Researcher: The target is human ENPP4: LPPKLLLVSFDGFRADYLKNYEFPHLQNFIKEGVLVEHVKNVFITKTFPNHYSIVTGLYEESHGIVANSMYDAVTKKHFSDSNDKDPFWWNEAVPIWVTNQLQENRSSAAAMWPGTDVPIHDTISSYFMNYNSSVSFEERLNNITMWLNNSNPPVTFATLYWEEPDASGHKYGPEDKENMSRVLKKIDDLIGDLVQRLKMLGLWENLNVIITSDHGMTQCSQDRLINLDSCIDHSYYTLIDLSPVAAILPKINRTEVYNKLKNCSPHMNVYLKEDIPNRFYYQHNDRIQPIILVADEGWTIVLNESSQKLGDHGYDNSLPSMHPFLAAHGPAFHKGYKHSTINIVDIYPMMCHILGLKPHPNNGTFGHTKCLLVDQWCI

The starting nanobody, numbered sequentially like the target, is: EVQLVESGGGLVQPGGSLRLSCAASGFTFDDYSMSWVRQAPGKGLEWVADIYQDGSEKYYVDSVKGRFTISRDNAKKSLYLQMNSLRAEDTAVYYCAKESYNILTGYSFDHRGQGTLVTVSS

Predicted structure:
């Protein structure tokens, strides 16, 4: 039988939620499989960049999805919710579902994973759902399991995306124990439903399942605002993205814009593109703007009329609050094994190995994940 | 066209109570979660409470827990906020909001009414 893999993301699932809240269903999943307690994600720690890093093994500068809001200086295109389906944005890398379905006798399926409703290199997921946040988890799961059971050629790689706990984390804040406990209990129930459905359909024993996330969440406050309008006139720049990493396209001399911003707040770092710290791997793409502003954890860059979230992400990827987890179960994985840390880009070469695919050039290190796998010599 | 009309605000002494109402039209009210948000003088918008489309789940910001109760009547297409034990820091314009979610930008409260002023003062 060909190896099969289901990749599931619960958006914004901070790693330490596992320690601070109860997850009976997820803990049973982990007990019979593997856990990676911290996944070090890529900078910036935003949804689209990190989901694409998982499936390409590449840093954002290499795969070209460098933020949730982007501008490409060569083509003058703007990335937004009205044109995020333009293949132009996605074509700087080859995601795993494309590589998978180009193999003989294989197809791929997707329920809402970012990019799976886009034809990338003229190839769209064999089975997919157009993104729509109103579609229930149950309907997403029904489609994925139907495709895994009934497709010819068989679906060997499937993805499933869910918007929580990210959406609630933004609204309530991760430090609100009462609200977040109820949200996270619902997510654990969804994980229970997922496992039960796979068992009932006879998929559980021969399907590899990865449950992971793209980033965490940190607490924000009205006491921690950086008002950009207090520091610089709108006429001096075009704002490509705002918080917590602002992307600034100067309309005047870049040095003059930099000088106006550099003393704006002690809670914000201002970088010329060439001065962005090397550890971010966030410099070598035309979609990264000439000046970026990086707020300290829990600080929000605002304009005068901006509304405020109680939780946010996008901060420095060294922050534990920005890190998700990874859990996995299936024939490829050990039972009852815990691992401390991997890089999010390491997930791609591991998945390629499980599926028997040749990985494209990438930034992941297979050796970081080989101890999770039964067919590898772990020393 | 989405229309939301808030009412029931006014002047009240600390420790007092008010009940805010919101009449909704121009959309299928039963299909959406609804929120109350507020804006104190010189401050940004602050989320206060939300309620699921069927009324089954209610969430509150910490500062109002135990004092405020959100409710809805889907037959009347109406949203309510019962505010008890009011404090000076509850002084704000209160808005009824239809929640919207965008995967790129997150939750938005852009569909809201003109608001109703609540002043808590001696």
């Amino acid at each position: 039988l060909p190896p099969k893999l289901l990749l599931v993301s619960f958006d914004g699932f901070r790693a330490d939620y596992l320690k601070n809240y109860e997850f009976p269903h997820l803990q049973n999943f982990i007990k019979e499989g593997v856990l990676v307690e911290h996944v070090k994600n890529v900078f910036i720690t935003k949804t689209f960049p990190n989901h694409y890093s998982i499936v390409t093994g590449l840093y954002e500068e290499s795969h070209g999805i460098v933020a949730n809001s982007m501008y490409d200086a060569v083509t003058k295109k703007h990335f937004s919710d009205s044109n995020d389906k333009d293949p132009f944005w996605w074509n700087e890398a080859v995601p795993i579902w494309v590589t998978n379905q180009l193999q003989e006798n294989r197809s791929s399926a997707a329920a809402m994973w970012p990019g799976t409703d886009v034809p990338i290199h003229d190839t769209i997921s064999s089975y997919f759902m157009n993104y729509n946040s109103s579609v229930s988890f149950e309907e997403r799961l029904n489609n994925i399991t139907m495709w895994l059971n009934n497709s010819n050629p068989p679906v060997t790689f499937a993805t499933l995306y869910w918007e929580e706990p990210d959406a609630s984390g933004h609204k309530y804040g991760p430090e609100d124990k009462e609200n977040m406990s109820r949200v996270l209990k619902k997510i654990d129930d969804l994980i229970g439903d997922l496992v039960q459905r796979l068992k009932m359909l006879g998929l559980w024993e021969n399907l590899n399942v990865i449950i992971t996330s793209d980033h965490g969440m940190t607490q924000c406050s009205q006491d921690r605002l950086i008002n950009l309008d207090s520091c610089i006139d709108h006429s001096y720049y075009t704002l490509i993205d705002l918080s917590p990493v602002a992307a600034i396209l100067p309309k005047i001399n870049r040095t003059e814009v930099y000088n106006k911003l550099k003393n704006c707040s002690p809670h914000m770092n201002v970088y010329l593109k060439e001065d962005i710290p090397n550890r971010f791997y966030y410099q070598h793409n035309d979609r990264i703007q000439p000046i970026i502003l990086v707020a300290d954890e829990g600080w929000t860059i605002v304009l005068n009329e901006s509304s405020q979230k109680l939780g946010d992400h996008g901060y420095d990827n060294s922050l534990p609050s920005m890190h998700p987890f990874l859990a996995a179960h299936g024939p490829a994985f050990h039972k009852g094994y815990k691992h401390s840390t991997i890089n999010i880009v390491d997930i791609y070469p591991m998945m390629c190995h499980i599926l028997g695919l040749k990985p494209h050039p990438n930034n992941g290190t297979f050796g970081h994940t080989k101890c999770l796998l039964v067919d590898q010599w772990c020393i | 066209e989405v229309q939301l009309v808030e009412s029931g605000g006014g002047l009240v002494q600390p420790g007092g109570s008010l009940r805010l109402s919101c009449a909704a039209s121009g959309f299928t009210f039963d299909d959406y979660s609804m929120s109350w948000v507020r804006q104190a003088p010189g401050k940004g918008l602050e989320w206060v409470a939300d309620i699921y489309q069927d009324g089954s789940e209610k969430y509150y910001v910490d500062s109002v827990k135990g004092r405020f109760t959100i409710s809805r009547d889907n037959a009347k297409k109406s949203l309510y906020l019962q505010m008890n034990s009011l404090r000076a820091e509850d002084t704000a314009v209160y808005y009824c909001a239809k929640e919207s979610y965008n995967i790129l930008t997150g939750y938005s409260f852009d569909h809201r009414g003109q608001g109703t002023l609540v002043t808590v003062s001696s």

Modeller: All structures and binding effects here come from computation rather than measurement.

Researcher: How does the binder replacement L104Y affect the predicted favourability of binding?

Modeller: It goes down. In CDR3, Tyr104 keeps leucine's contacts with target Phe48, Asn68 and Phe79 through Asp81, adding hydrogen bonds to Ser80 and Asp84. Elsewhere, binder Glu57 loses its salt bridge to target Lys186. The local gains don't explain the decline, and leucine stays.

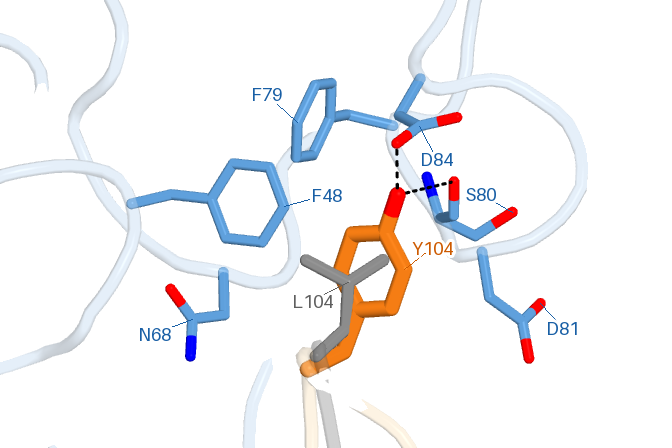
L104Y beside target Phe48, Asn68 and Asp84, with the old side chain gray, the new one orange and target residues blue. Only one of the repeated predictions is pictured each time, with dashes for its possible hydrogen bonds; the description keeps to bonds found in a majority of the models.

Researcher: How would binding shift with S33A+Y52W+Y107F?

Modeller: It is predicted to stay about level, so the starting design remains the running best. Binder position 33, in CDR1, makes no lasting contact either way. In CDR2, Trp52 still lies against target Lys186 but hydrogen-bonds to Tyr172 instead. In CDR3, Phe107 keeps target Lys171 and loses Ala167.

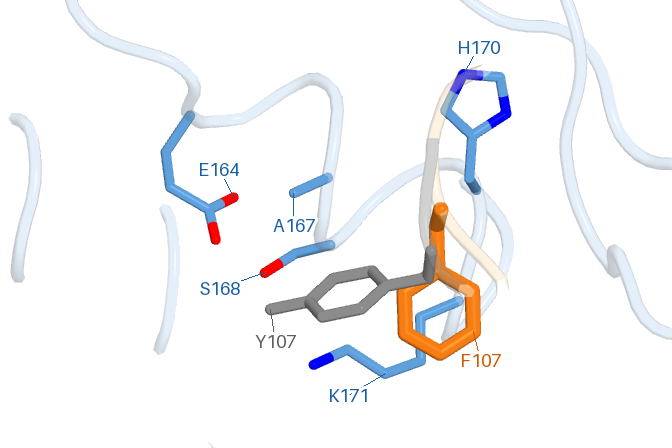
Y107F near target Ala167, His170 and Lys171.

Researcher: True or false: S33A+G106D+H111Y would be expected to cost some binding.

Modeller: True, the predicted loss is large, and the mutant is dropped. Binder Gly106 has no stable contact, whereas Asp106 meets target His170 and pairs with Lys309 but sits near Asp166 and Asp312. Charge repulsion or lost glycine flexibility may be responsible. Binder Ala33 and Tyr111 stay off the target, though neither can be cleared of blame.

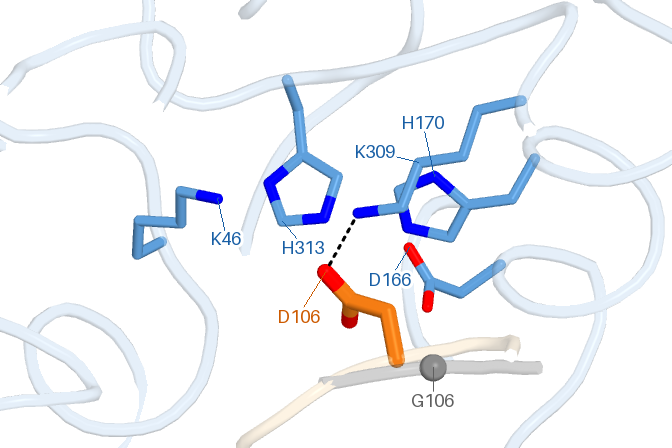
G106D among target Asp166, His170 and Lys309.

Researcher: Your verdict on I103W: a help, a hindrance, or neither?

Modeller: A help, as modelled, and it becomes the running best. In CDR3, Ile103 rests against target Phe48, Tyr131 and Tyr161. Tryptophan keeps these and reaches Met112, Trp113 and Pro114, so its broad ring probably fills this hydrophobic pocket more completely. Binder Tyr101 also gains a backbone hydrogen bond to target Ser133, while binder Asn102 loses its bond to target Asp81.

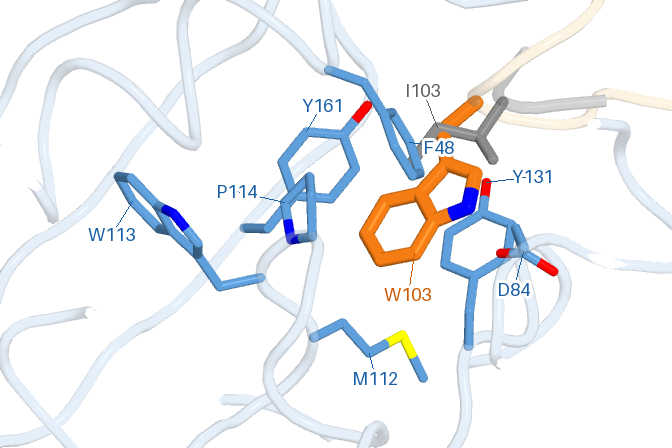
I103W among target Phe48, Met112, Trp113, Pro114, Tyr131 and Tyr161.

Researcher: With Trp103 in place, how does Y52W+L104Q+T105R affect the favourability of binding?

Modeller: It is essentially unaffected in the prediction, so none is kept. Binder Gln104 gives up leucine's packing with target Phe79 and Asp84 but hydrogen-bonds to the backbone of Asn68, Ser80 and Asp81. Binder Arg105 forms a salt bridge with target Asp81, which threonine only grazes, and position 52 stays against target Lys186. The polar gains may just offset the costs of shedding water and losing packing.

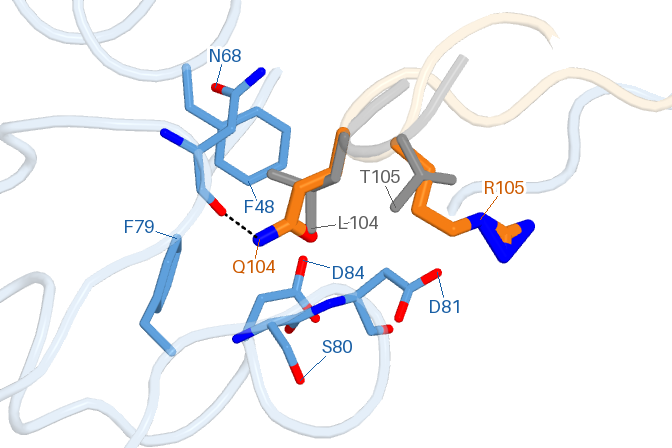
L104Q+T105R beside target Asn68, Ser80 and Asp81.

Researcher: How would binding shift if the binder took on S33A+Y52W?

Modeller: No real shift is predicted, and the running best stands. Binder Ala33 remains out of contact, while Trp52 trades tyrosine's packing against target Lys186 for glancing contacts there and with Glu164, Ser168 and Tyr172.

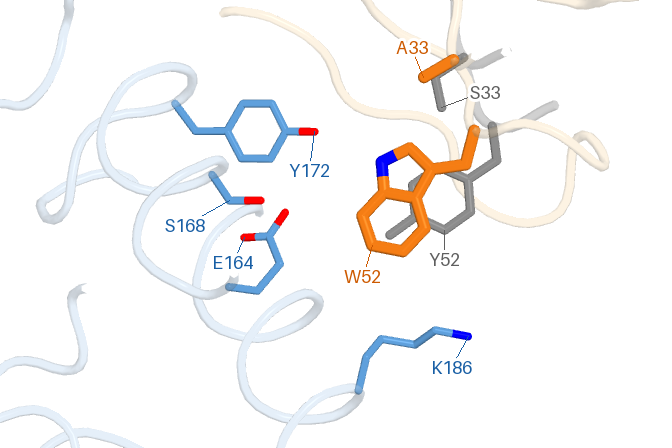
S33A+Y52W with target Glu164, Ser168, Tyr172 and Lys186.

Researcher: True or false: S33D+D54S+L104Q would lower predicted binding.

Modeller: False; modelled binding is retained, with no gain to carry forward. Binder positions 33 and 54 have no steady partner before or after. Gln104 again bonds to the target backbone, at Asn68 and Ser80, while leaving Phe79, apparently an even exchange.

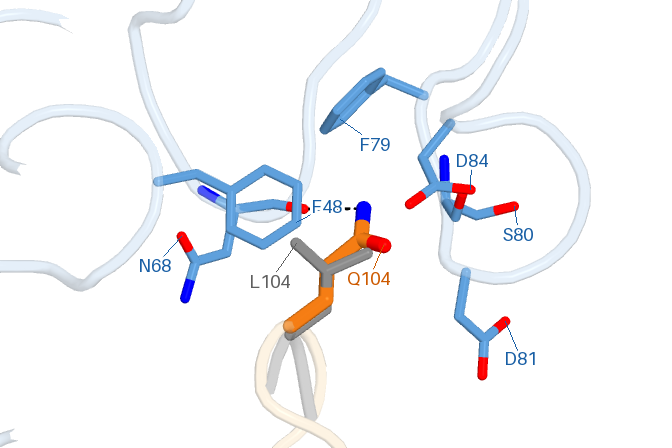
L104Q beside target Asn68, Phe79 and Ser80.

Researcher: Is Y52W+L104Q+T105R+Y107F a help, a hindrance, or neither?

Modeller: A predicted help, and all four join the running best. Binder Trp52 gains a hydrogen bond to target Tyr172, Gln104 bonds to the target backbone at Asn68 and Asp81, and Arg105 pairs with that aspartate. Binder Phe107, lacking tyrosine's hydroxyl, lies against target His170 as well as Lys171. Only Y107F separates this mutant from the neutral Y52W+L104Q+T105R, so it seems to tip the balance. Its benefit may depend on its companions, since S33A+Y52W+Y107F brings no gain.

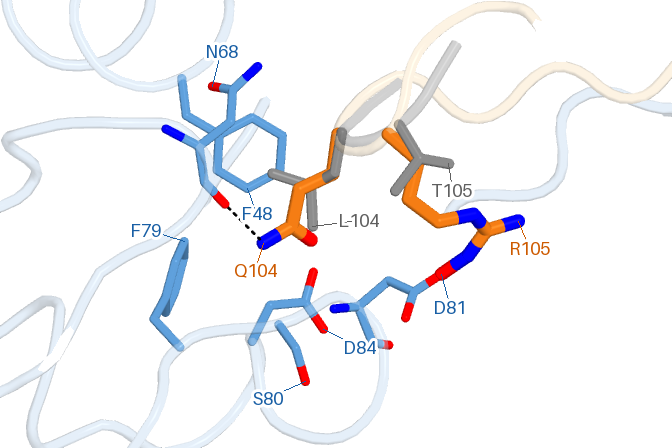
L104Q+T105R with target Phe48, Asn68 and Asp81.

Researcher: From there, what does S33A+Q104K+R105T do to the favourability of binding?

Modeller: Its computed favourability hardly changes, so the running best stays. Binder Thr105 loses arginine's salt bridge to target Asp81. Binder Lys104 pairs with target Asp81 and Asp84 instead of making glutamine's bonds to the target backbone, so the relocated positive charge may compensate. Binder Ala33 still has no partner.

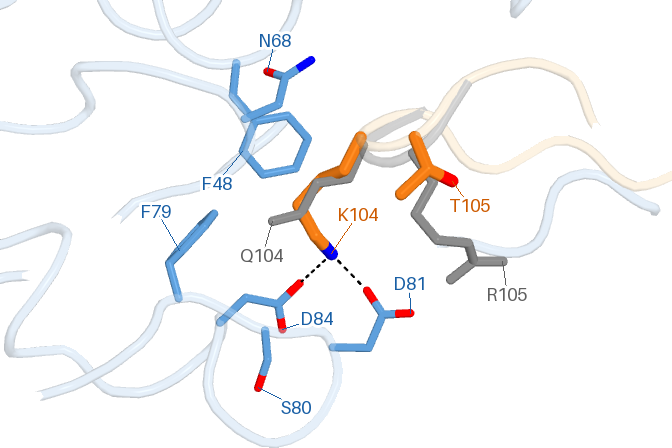
Q104K+R105T near target Phe79, Asp81 and Asp84.

Researcher: How would binding move with Y32H+D54S+S108Y?

Modeller: It is expected to hold steady, and these are not adopted. None of the new side chains engages the target consistently, and binder Ser108 only brushes target Gln308 to begin with. Elsewhere, binder Arg105 loses its salt bridge while Trp52 gains contact with target Val183.

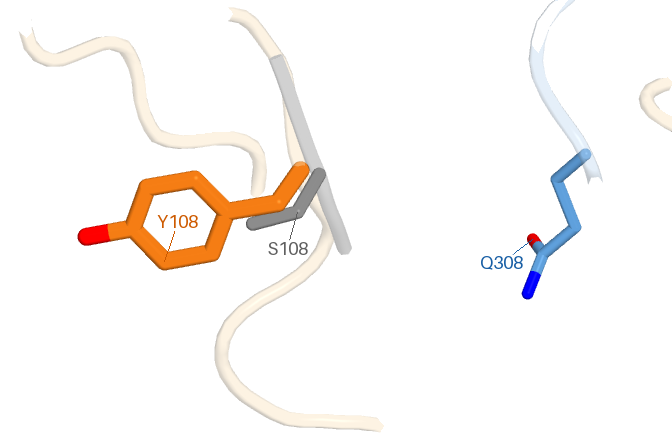
S108Y near target Gln308.

Researcher: True or false: D54S+K98R+F109Y would cost some predicted binding.

Modeller: False; it gains binding in the model and becomes the running best. Binder positions 54, in CDR2, and 98, in CDR3, make no lasting target contact either way. Binder Tyr109 rests on target Gln308 as phenylalanine does, but loses a backbone hydrogen bond to it. The contacts don't explain the gain, and no single replacement can take credit.

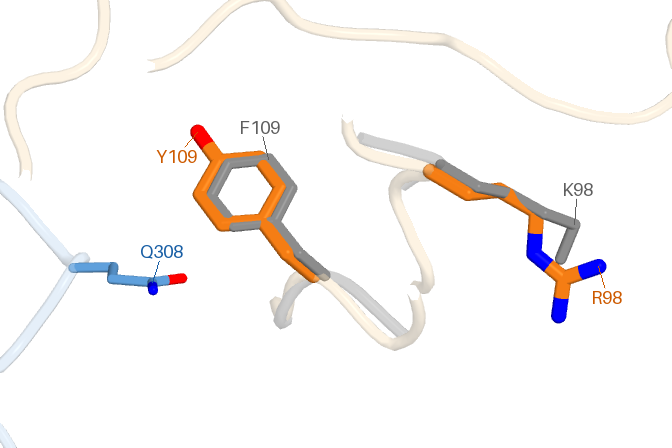
K98R+F109Y with target Gln308.

Researcher: What is your verdict on adding S33D alone?

Modeller: Neither help nor hindrance is predicted, so serine stays. Unlike serine, binder Asp33 reaches target Lys171 and forms a salt bridge. Binder Asp50 and Glu99 already pair with that lysine, so another acid may add little. Binder Tyr109 also slips off target Gln308.

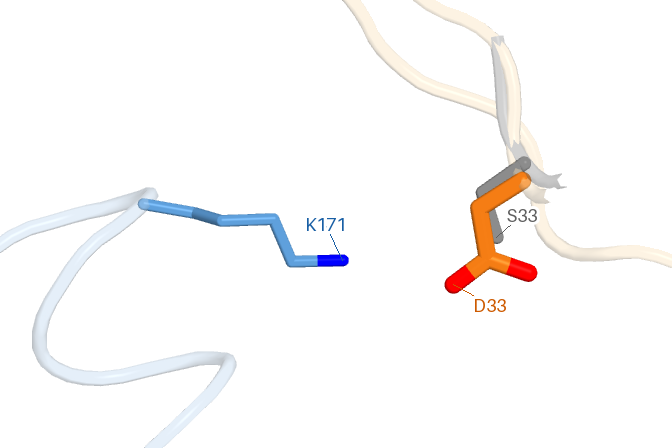
S33D beside target Lys171.

Researcher: How does S33A alone affect the favourability of binding?

Modeller: It is about the same in the prediction. Neither serine nor alanine holds a target contact, so the hydroxyl appears dispensable. The running best is unchanged.

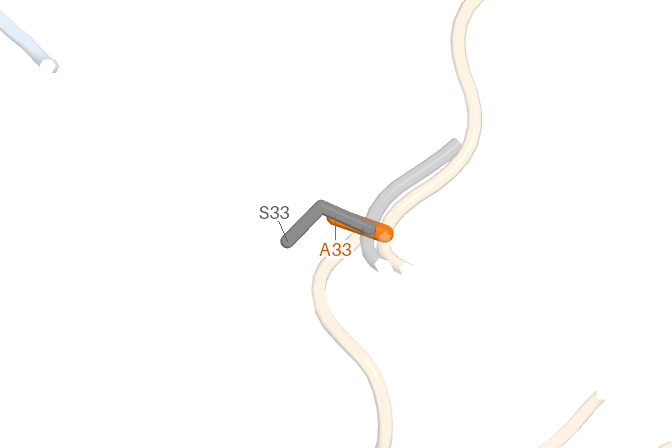
S33A, with no target residue close enough to draw.

Researcher: How would binding shift with Q104Y?

Modeller: It is predicted to weaken, so glutamine stays. Binder Tyr104 keeps the same packing partners and adds a hydrogen bond to target Asp81, but loses glutamine's bond to the Asn68 backbone. Binder Tyr101 and Trp103 also lose backbone bonds to target Ser133 and Tyr131. Since tyrosine trails both leucine and glutamine, its rigid ring may fit this site poorly.

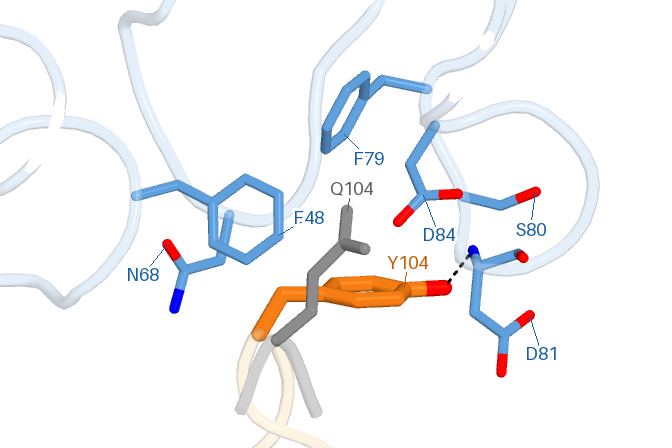
Q104Y among target Phe48, Asn68, Ser80 and Asp81.

Researcher: True or false: Y59L would give up some predicted binding.

Modeller: True, modelled binding drops, and tyrosine stays. In CDR2, Tyr59 spans target Tyr172, Asn179, Arg182 and Val183, whereas leucine reaches only the first two. Binder Glu57 loses its salt bridge to target Arg182, and binder Trp52 its bond to target Tyr172. This helical surface seems to suit the broader ring.

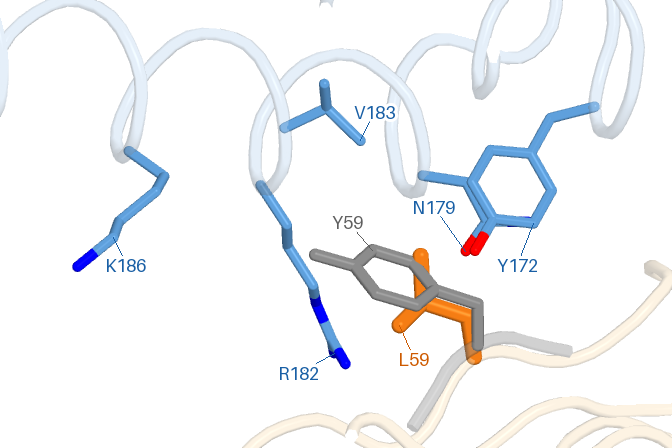
Y59L against target Tyr172, Asn179, Arg182 and Val183.

Researcher: Which design is best overall?

Modeller: The one carrying Y52W+D54S+K98R+I103W+L104Q+T105R+Y107F+F109Y, predicted to bind far better than the start: EVQLVESGGGLVQPGGSLRLSCAASGFTFDDYSMSWVRQAPGKGLEWVADIWQSGSEKYYVDSVKGRFTISRDNAKKSLYLQMNSLRAEDTAVYYCARESYNWQRGFSYDHRGQGTLVTVSS

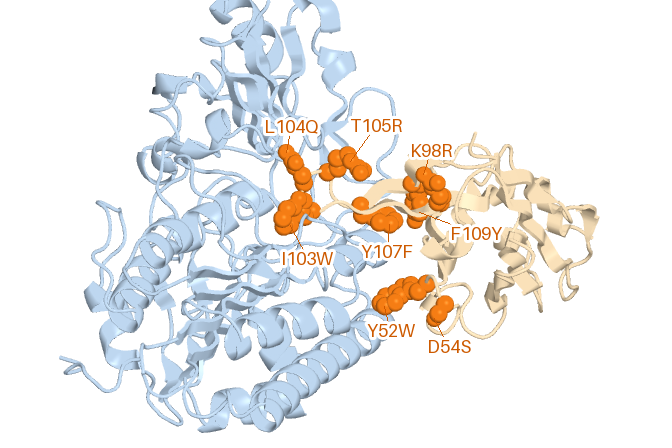
The final complex, with the target pale blue, the binder pale orange and side chains that differ from the start as orange spheres.

Researcher: What does this target want from a binder?

Modeller: The predictions favor tryptophan at binder position 103, filling the pocket around target Phe48 and Trp113, and tyrosine at 59 across the helical surface. At 104 they accept leucine, glutamine or lysine in the combinations tried. Gln104 does best alongside Trp52, Arg105 facing target Asp81, and Phe107 against target His170 and Lys171. Binder Ser54, Arg98 and Tyr109 are favored as a group, for unclear reasons.

The modelled interface also retains binder Asp50 and Glu99 on target Lys171, binder Glu57 on target Arg182 and Lys186, and binder Lys65 on target Asp176 and Glu178, though no mutant replaces them. The predictions argue against tyrosine at 104, leucine at 59 and, less certainly, an acid at 106 beside the target's own aspartates.